# A nanobody against an Acinetobacter DNA replication domain protein, edit by edit

Target, a DNA replication domain protein from Acinetobacter: MKSLTVLELSKLYNINRQTIYNNIKKGILSKNSQNKIDLAEAIRVFGEPVKKQDVKEPVKIDSPNSAEVLLLRQQIDMLKNQLDDAKDREL

Starting nanobody, numbered straight along the chain: QVQLVESGGGLVQAGGSLRLSCTASGRTSGPIEEAWFRQAPGKEREFLATVDVDDGYTYYMDSVKGRFTISRDKGKNTVYLQMDSLKPEDTAVYYCTAEYEDDYGYQYWGQGTQVTVSS

Every structure and outcome below was computed, not measured in a laboratory, so whether any of these designs really binds is unknown.

## 1. I32V, Y100F and Y104D

The first variant carried three edits. In CDR1, I32V trimmed a side chain resting against the target's L7. In CDR3, Y100F removed a hydroxyl close to L7, and Y104D swapped a ring near the target's E8 for a short acid.

The prediction put this variant about level with the starting design, which stayed as the reference. V32 sat more loosely by L7, while the unedited D103 of the binder formed a salt bridge with the target's K80. Small gains and losses may simply have cancelled out.

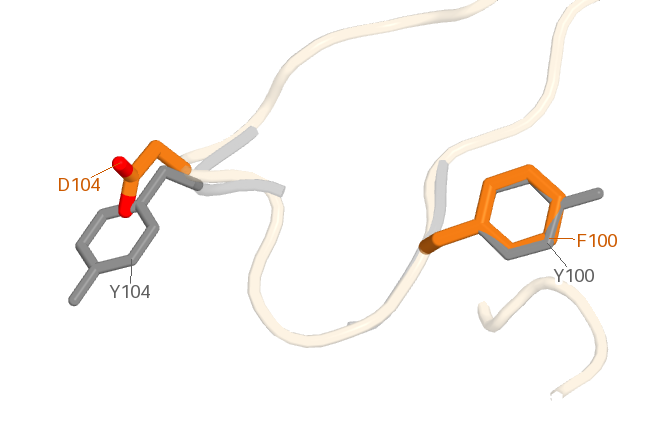
Close-up of Y100F and Y104D, with old side chains in gray and new ones in orange; no target residue is close enough to be drawn in blue. Only one of the repeated predictions is pictured each time, with dashes for its possible hydrogen bonds; a bond that most other predictions lack is treated as absent in the text.

## 2. I32V, D55I and G105I

I32V returned, this time with two edits that added greasy bulk. D55, in CDR2, had only light contact with the target's Q18 and Y21. G105, in CDR3, lay near T5 and E8 with no side chain to offer.

This variant scored far above the reference in the prediction and replaced it, so V32, I55 and I105 were carried forward. The pose shifted. I55 now lay against the target's R17, Q18 and Y21, V32 met L7 and R17, and the binder's Y104 reached L7 and E8. The binder's D54 lost its salt bridge with R17. Extra greasy contact, notably at I55, probably outweighed that loss, though the three edits were not separated.

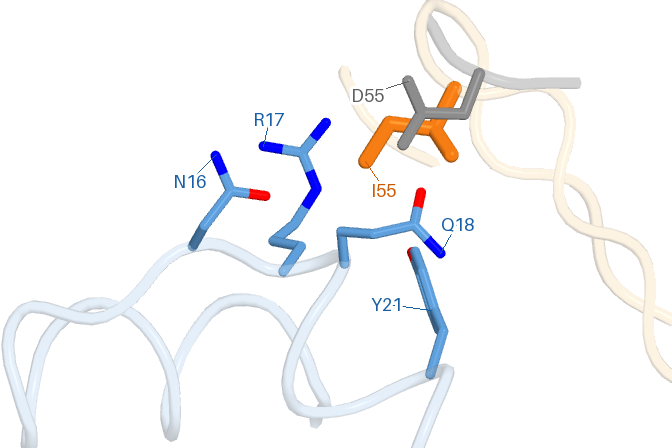
Close-up of D55I, with the target's N16, R17, Q18 and Y21.

## 3. V32E, D52V and Y108N

V32E put an acid where valine touched L7 and R17. D52V, in CDR2, replaced an aspartate that formed a salt bridge with the target's R17 and a hydrogen bond with its Y21. Y108N changed a CDR3 residue with no steady target contact.

The variant came out far behind in the prediction, and the reference stood. The model no longer settled on a reliable placement, so there are no new contacts to read. One likely factor is that valine cannot replace the charge D52 offered to R17.

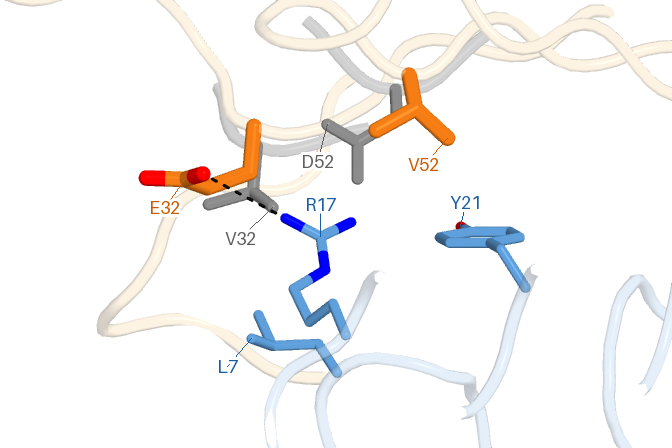
Close-up of V32E and D52V, with the target's L7, R17 and Y21.

## 4. Y59T, E99K and I105V

Y59, in CDR2, lay against the target's I24 and K31, and Y59T cut it down to a small polar residue. E99K reversed the charge of a CDR3 residue resting on T5. I105V shaved a little from a side chain close to E8.

Predicted binding fell far below the reference, which was kept. Again no placement was reliable. Threonine has much less surface than tyrosine to lay over I24 and K31, which may have contributed, but the three edits cannot be told apart.

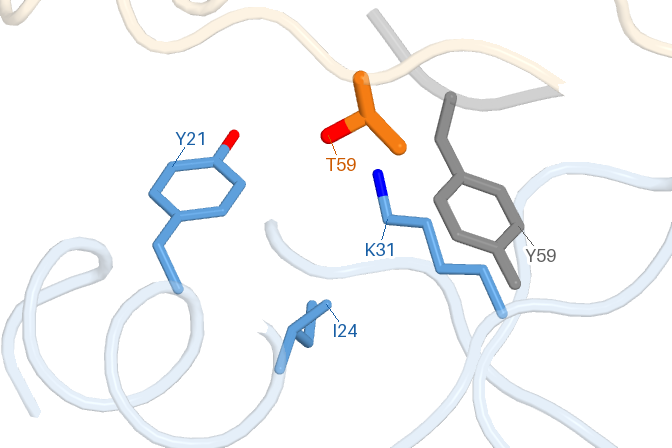
Close-up of Y59T, with the target's Y21, I24 and K31.

## 5. I55V, E101L and Y104D

I55V shortened the side chain lying on R17, Q18 and Y21. E101L, in CDR3, removed an acid paired with the target's K11. Y104D replaced a ring that touched L7, E8 and K11.

This one scored below the reference, a plain loss rather than a collapse, and was not carried forward. V55 kept only Y21, and L101 made slight contact with L7. There were new salt bridges: D104 and the binder's D102 with K80, and D54 with R17. They evidently did not make up the difference in the model, perhaps because the charge pairing with K11 and some greasy contact had gone.

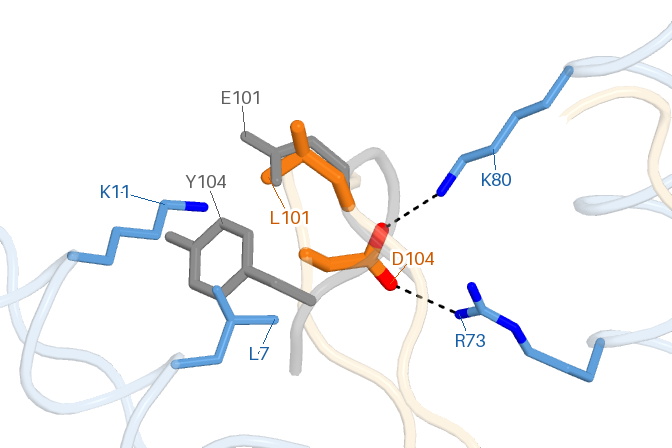
Close-up of E101L and Y104D, with the target's L7, K11, R73 and K80.

## 6. E33F, Y57A and Y106M

E33, in CDR1, held a salt bridge with the target's K31 and a hydrogen bond with N35; E33F made it a greasy ring. Y57A, in CDR2, removed a ring set against Y21 and K25. Y106M altered a CDR3 residue without steady contact.

The reference stayed, as the variant ranked far lower in the prediction, with no dependable pose. Phenylalanine cannot pair with the charge on K31, and alanine offers little to Y21, so either loss could have hurt.

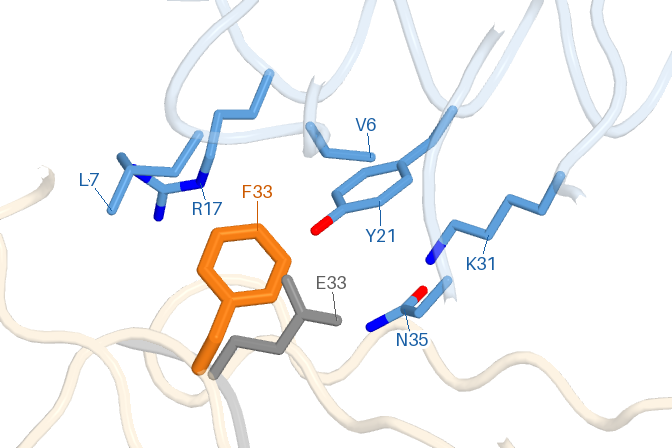
Close-up of E33F, with the target's V6, L7, R17, Y21, K31 and N35.

## 7. V32Y, D102W and Q107K

V32Y placed a large ring where valine met L7 and R17. D102W exchanged a CDR3 acid with no steady contact for a bulky aromatic. Q107K, also in CDR3, put a positive charge on a residue lightly touching the target's K60.

Far behind in the prediction, this variant left the reference unchanged, and its pose could not be trusted. Tyrosine may be too big for the space valine filled, but the other two edits could be equally responsible.

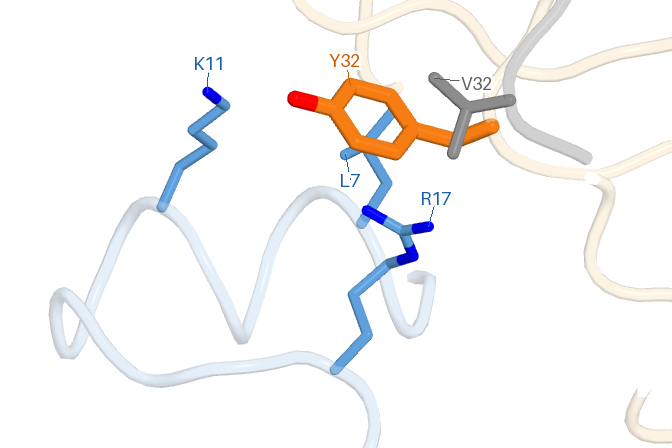
Close-up of V32Y, with the target's L7, K11 and R17.

## 8. I55L, Y59N and Y104I

I55L kept the size and greasiness of the side chain on R17, Q18 and Y21 but changed its shape. Y59N replaced the ring over I24 and K31 with a small amide. Y104I removed the ring near L7, E8 and K11.

The result was clearly below the reference in the prediction, so nothing was kept. L55 held all three of its neighbors. N59 stayed on K31 and gained a hydrogen bond with N35, but lost I24. Elsewhere the shifted pose cost E33 its salt bridge with K31 and its hydrogen bond with N35, and that lost pairing is a reasonable suspect.

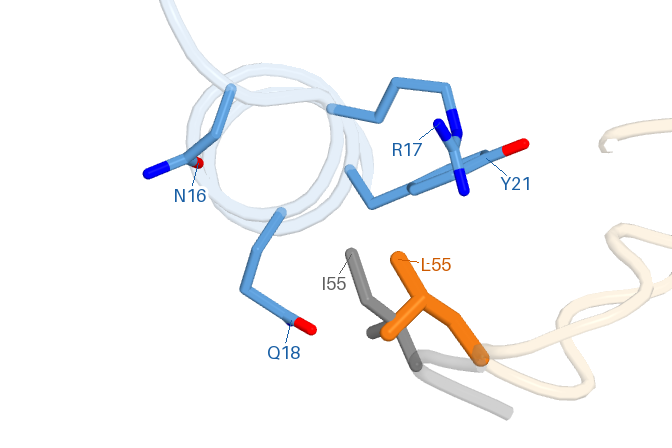
Close-up of I55L, with the target's N16, R17, Q18 and Y21.

## 9. D54R, Y57F and Y59R

D54R reversed the charge of a CDR2 residue close to the target's R17. Y57F took only the hydroxyl from the ring on Y21 and K25. Y59R put a positive charge in place of the ring near I24 and K31.

The variant fell far behind in the prediction, without a reliable pose, and the reference remained. Two new arginines facing a patch that already holds R17 and K31 would be expected to meet repulsion.

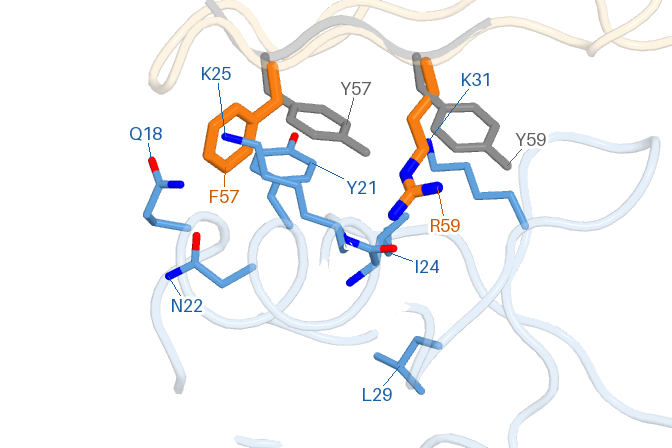
Close-up of Y57F and Y59R, with the target's Q18, Y21, N22, I24, K25, L29 and K31.

## 10. D54G, I55D and Y100F

D54G removed the acid near R17 altogether. I55D restored the starting aspartate in place of the isoleucine on R17, Q18 and Y21. Y100F again took the hydroxyl from the tyrosine near L7.

Predicted binding dropped far below the reference, which was retained, and no confident placement emerged. Losing the greasy contact at position 55 fits the fall, though D54G may have added to it.

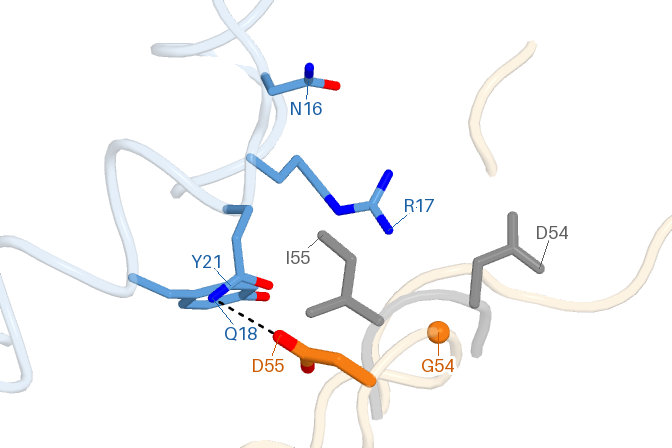
Close-up of D54G and I55D, with the target's N16, R17, Q18 and Y21.

## 11. A35G and E99D

These were two small changes. A35G removed a methyl group in CDR1, close to the target's N35. E99D shortened the acid resting on T5 while keeping its charge.

Small or not, the pair ranked far below the reference in the prediction, and the model lost its reliable pose. Aspartate may not reach as far as glutamate, but the earlier contacts do not explain so large a drop.

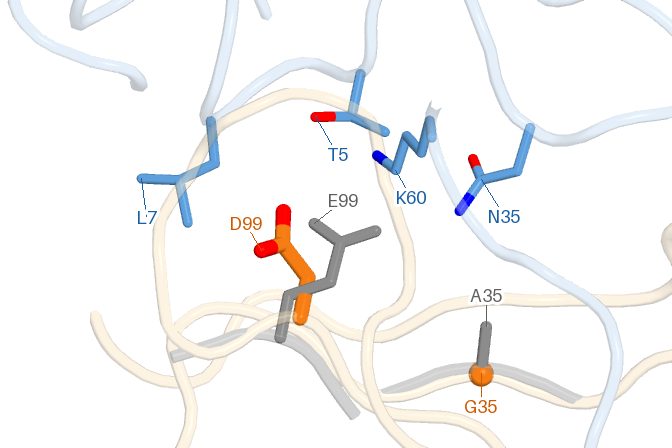
Close-up of A35G and E99D, with the target's T5, L7, N35 and K60.

## 12. D52W, Y59L and E99N

D52W replaced the acid bound to R17 and Y21 with a large aromatic. Y59L exchanged the ring over I24 and K31 for a smaller greasy chain. E99N removed the charge from the side chain on T5.

The prediction placed this variant far behind, again with no trustworthy pose, and the reference held. Tryptophan cannot supply the negative charge that D52 gave R17, which may be part of the reason.

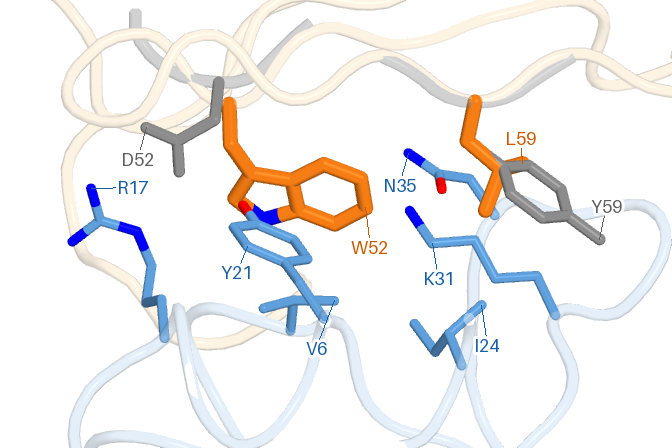
Close-up of D52W and Y59L, with the target's V6, R17, Y21, I24, K31 and N35.

## 13. P31L and Y100F

P31L changed a CDR1 residue with no steady target contact. Y100F came back, on the tyrosine lightly touching L7.

The pair came out far ahead in the prediction and became the new reference, carrying L31 and F100 forward. Neither edited residue gained a notable contact. Instead the pose shifted: the binder's E99 and E101 both moved against L7, while Y104 left L7, E8 and K11. E99 also came near the target's E8, an unfavorable pairing of like charges. The contacts do not explain the size of the gain, and the two edits were not separated.

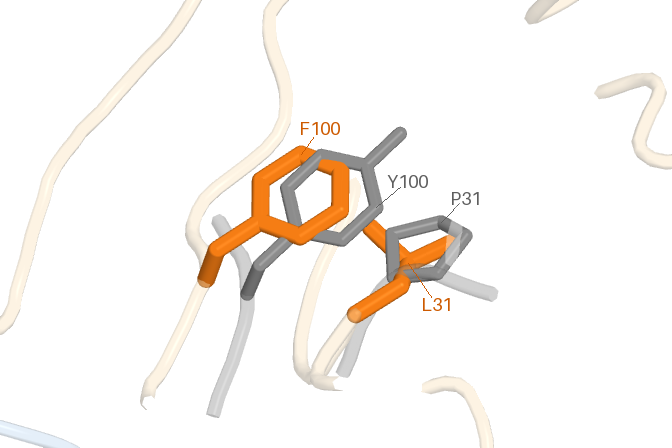
Close-up of P31L and Y100F; no target residue is close enough to be drawn.

## 14. Y57W and Y108H

Y57W enlarged the ring lying on Y21 and K25. Y108H changed a CDR3 tyrosine that lightly touched the target's D77.

This variant scored far below the reference in the prediction and was dropped. W57 still lay on Y21 and added I24 and K31, though it gave up K25, while H108 had no steady contact. On contacts alone, such a large fall is unexplained.

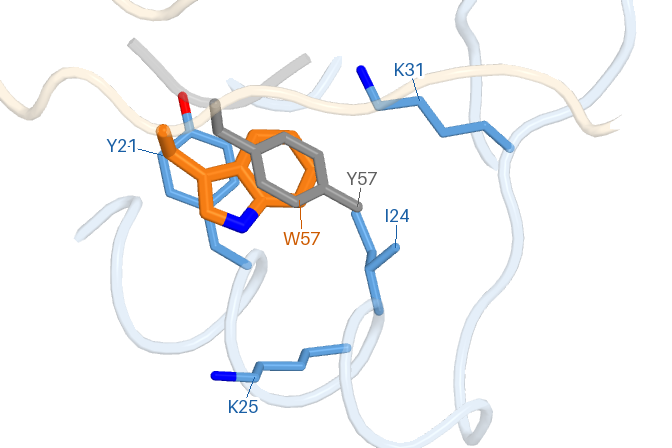
Close-up of Y57W, with the target's Y21, I24, K25 and K31.

## 15. Y57W, E99D and I105K

Y57W and E99D were both tried again, the second on a glutamate that now had a hydrogen bond with T5 as well as contact with L7. I105K put a charged chain where isoleucine lay against L7, E8 and K11.

Far behind in the prediction and lacking a reliable pose, the variant did not displace the reference. Lysine at 105 would bring positive charge toward K11, a plausible cost, but the other edits may have mattered as much.

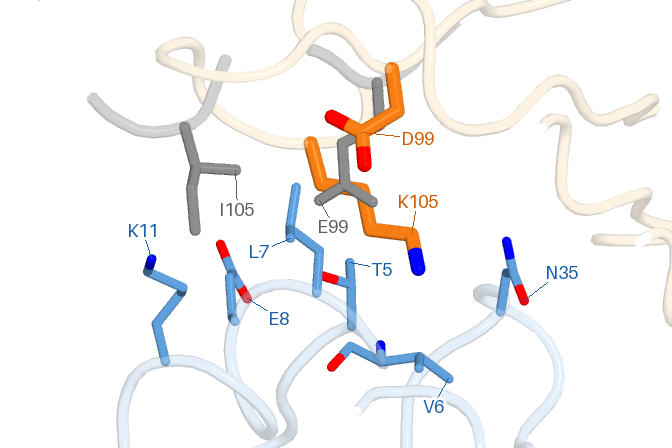
Close-up of E99D and I105K, with the target's T5, V6, L7, E8, K11 and N35.

## 16. F100Y, Y104D and I105A

F100Y restored the hydroxyl near L7. Y104D replaced a ring now only lightly touching the target's I76. I105A cut back the side chain on L7, E8 and K11.

The reference stayed in place, with this variant far below it in the prediction. A105 kept only faint contact with T5 and E8, and E101 moved off L7 and K11. The binder's Y106 gained T5 and N35, without rescuing the score. Alanine is probably too small to fill isoleucine's place.

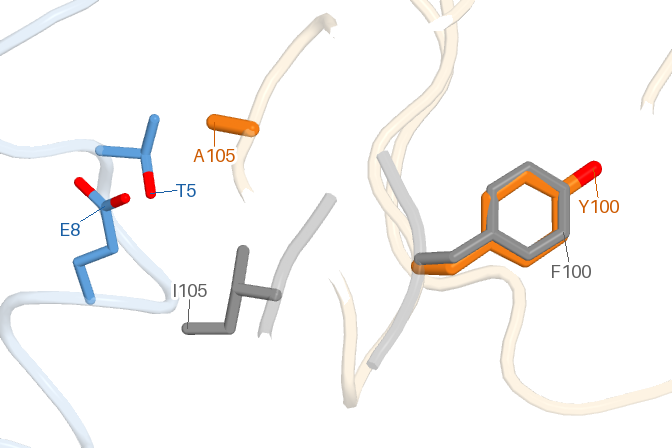
Close-up of F100Y and I105A, with the target's T5 and E8.

## 17. A35P and I105L

A35P put a rigid residue at the CDR1 position near N35. I105L kept the greasy character of the side chain on L7, E8 and K11 but altered its shape.

The prediction again ranked the variant far below the reference, so neither edit was kept. L105 held on to E8 alone. Y104 regained L7, E8 and K11, but E99 lost its hydrogen bond with T5 and its contact with L7. Side-chain shape at 105 may matter, although proline's stiffness could also be to blame.

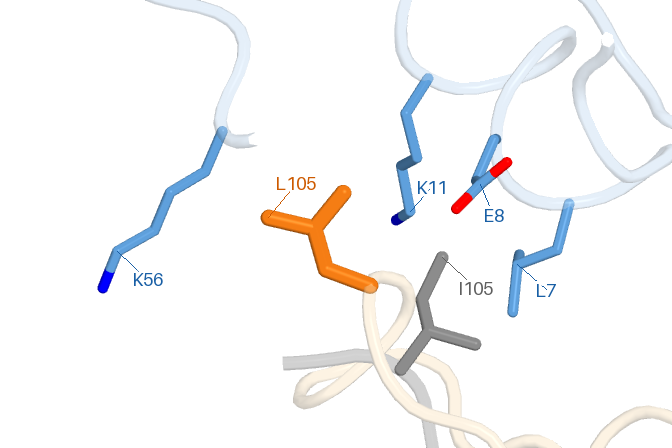
Close-up of I105L, with the target's L7, E8, K11 and K56.

The best design overall was the variant with P31L and Y100F, built on I32V, D55I and G105I. It was predicted to bind far better than the starting nanobody.

Final nanobody: QVQLVESGGGLVQAGGSLRLSCTASGRTSGLVEEAWFRQAPGKEREFLATVDVDIGYTYYMDSVKGRFTISRDKGKNTVYLQMDSLKPEDTAVYYCTAEFEDDYIYQYWGQGTQVTVSS

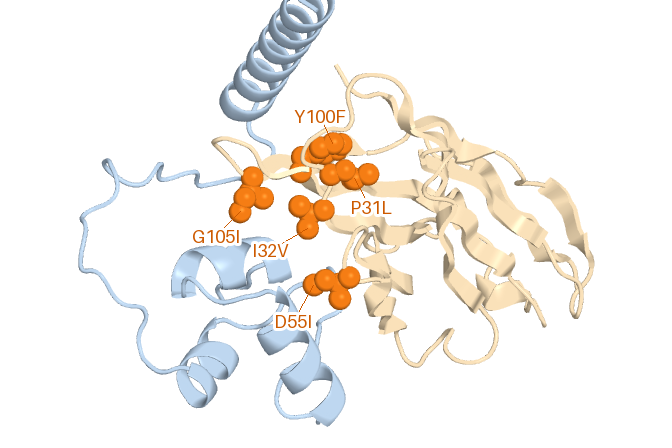
The whole final complex, with the target in pale blue, the binder in pale orange and the side chains that differ from the start as orange spheres.

## What this target wants from a binder

The predictions favor acids facing the target's positive patches. D52 pairs with R17, E33 with K31, E101 with K11 and D102 with K80. Every variant that replaced one of these acids fell, though always alongside other edits.

Between the charges, they favor fitted greasy contact. Isoleucine at 55 suits R17, Q18 and Y21; valine, leucine and aspartate there all came in losing groups. Isoleucine at 105 suits L7, E8 and K11, and valine, lysine, alanine and leucine all ranked lower in company. Valine at 32 did well beside L7, while glutamate and tyrosine came with large losses.

Tyrosines at 57 and 59 cover Y21, K25, I24 and K31, and no replacement tried at either position accompanied a gain. Glutamate at 99 is also worth keeping: aspartate, lysine and asparagine all came with large falls, despite the like charge of nearby E8. Alanine at 35 looks similarly sensitive. L31 and F100 helped as a pair, for reasons the contacts leave open.

What the predictions advise against is added positive charge near R17, K31 or K11, loss of the acids that answer them, and changes of size or shape at 55 and 105.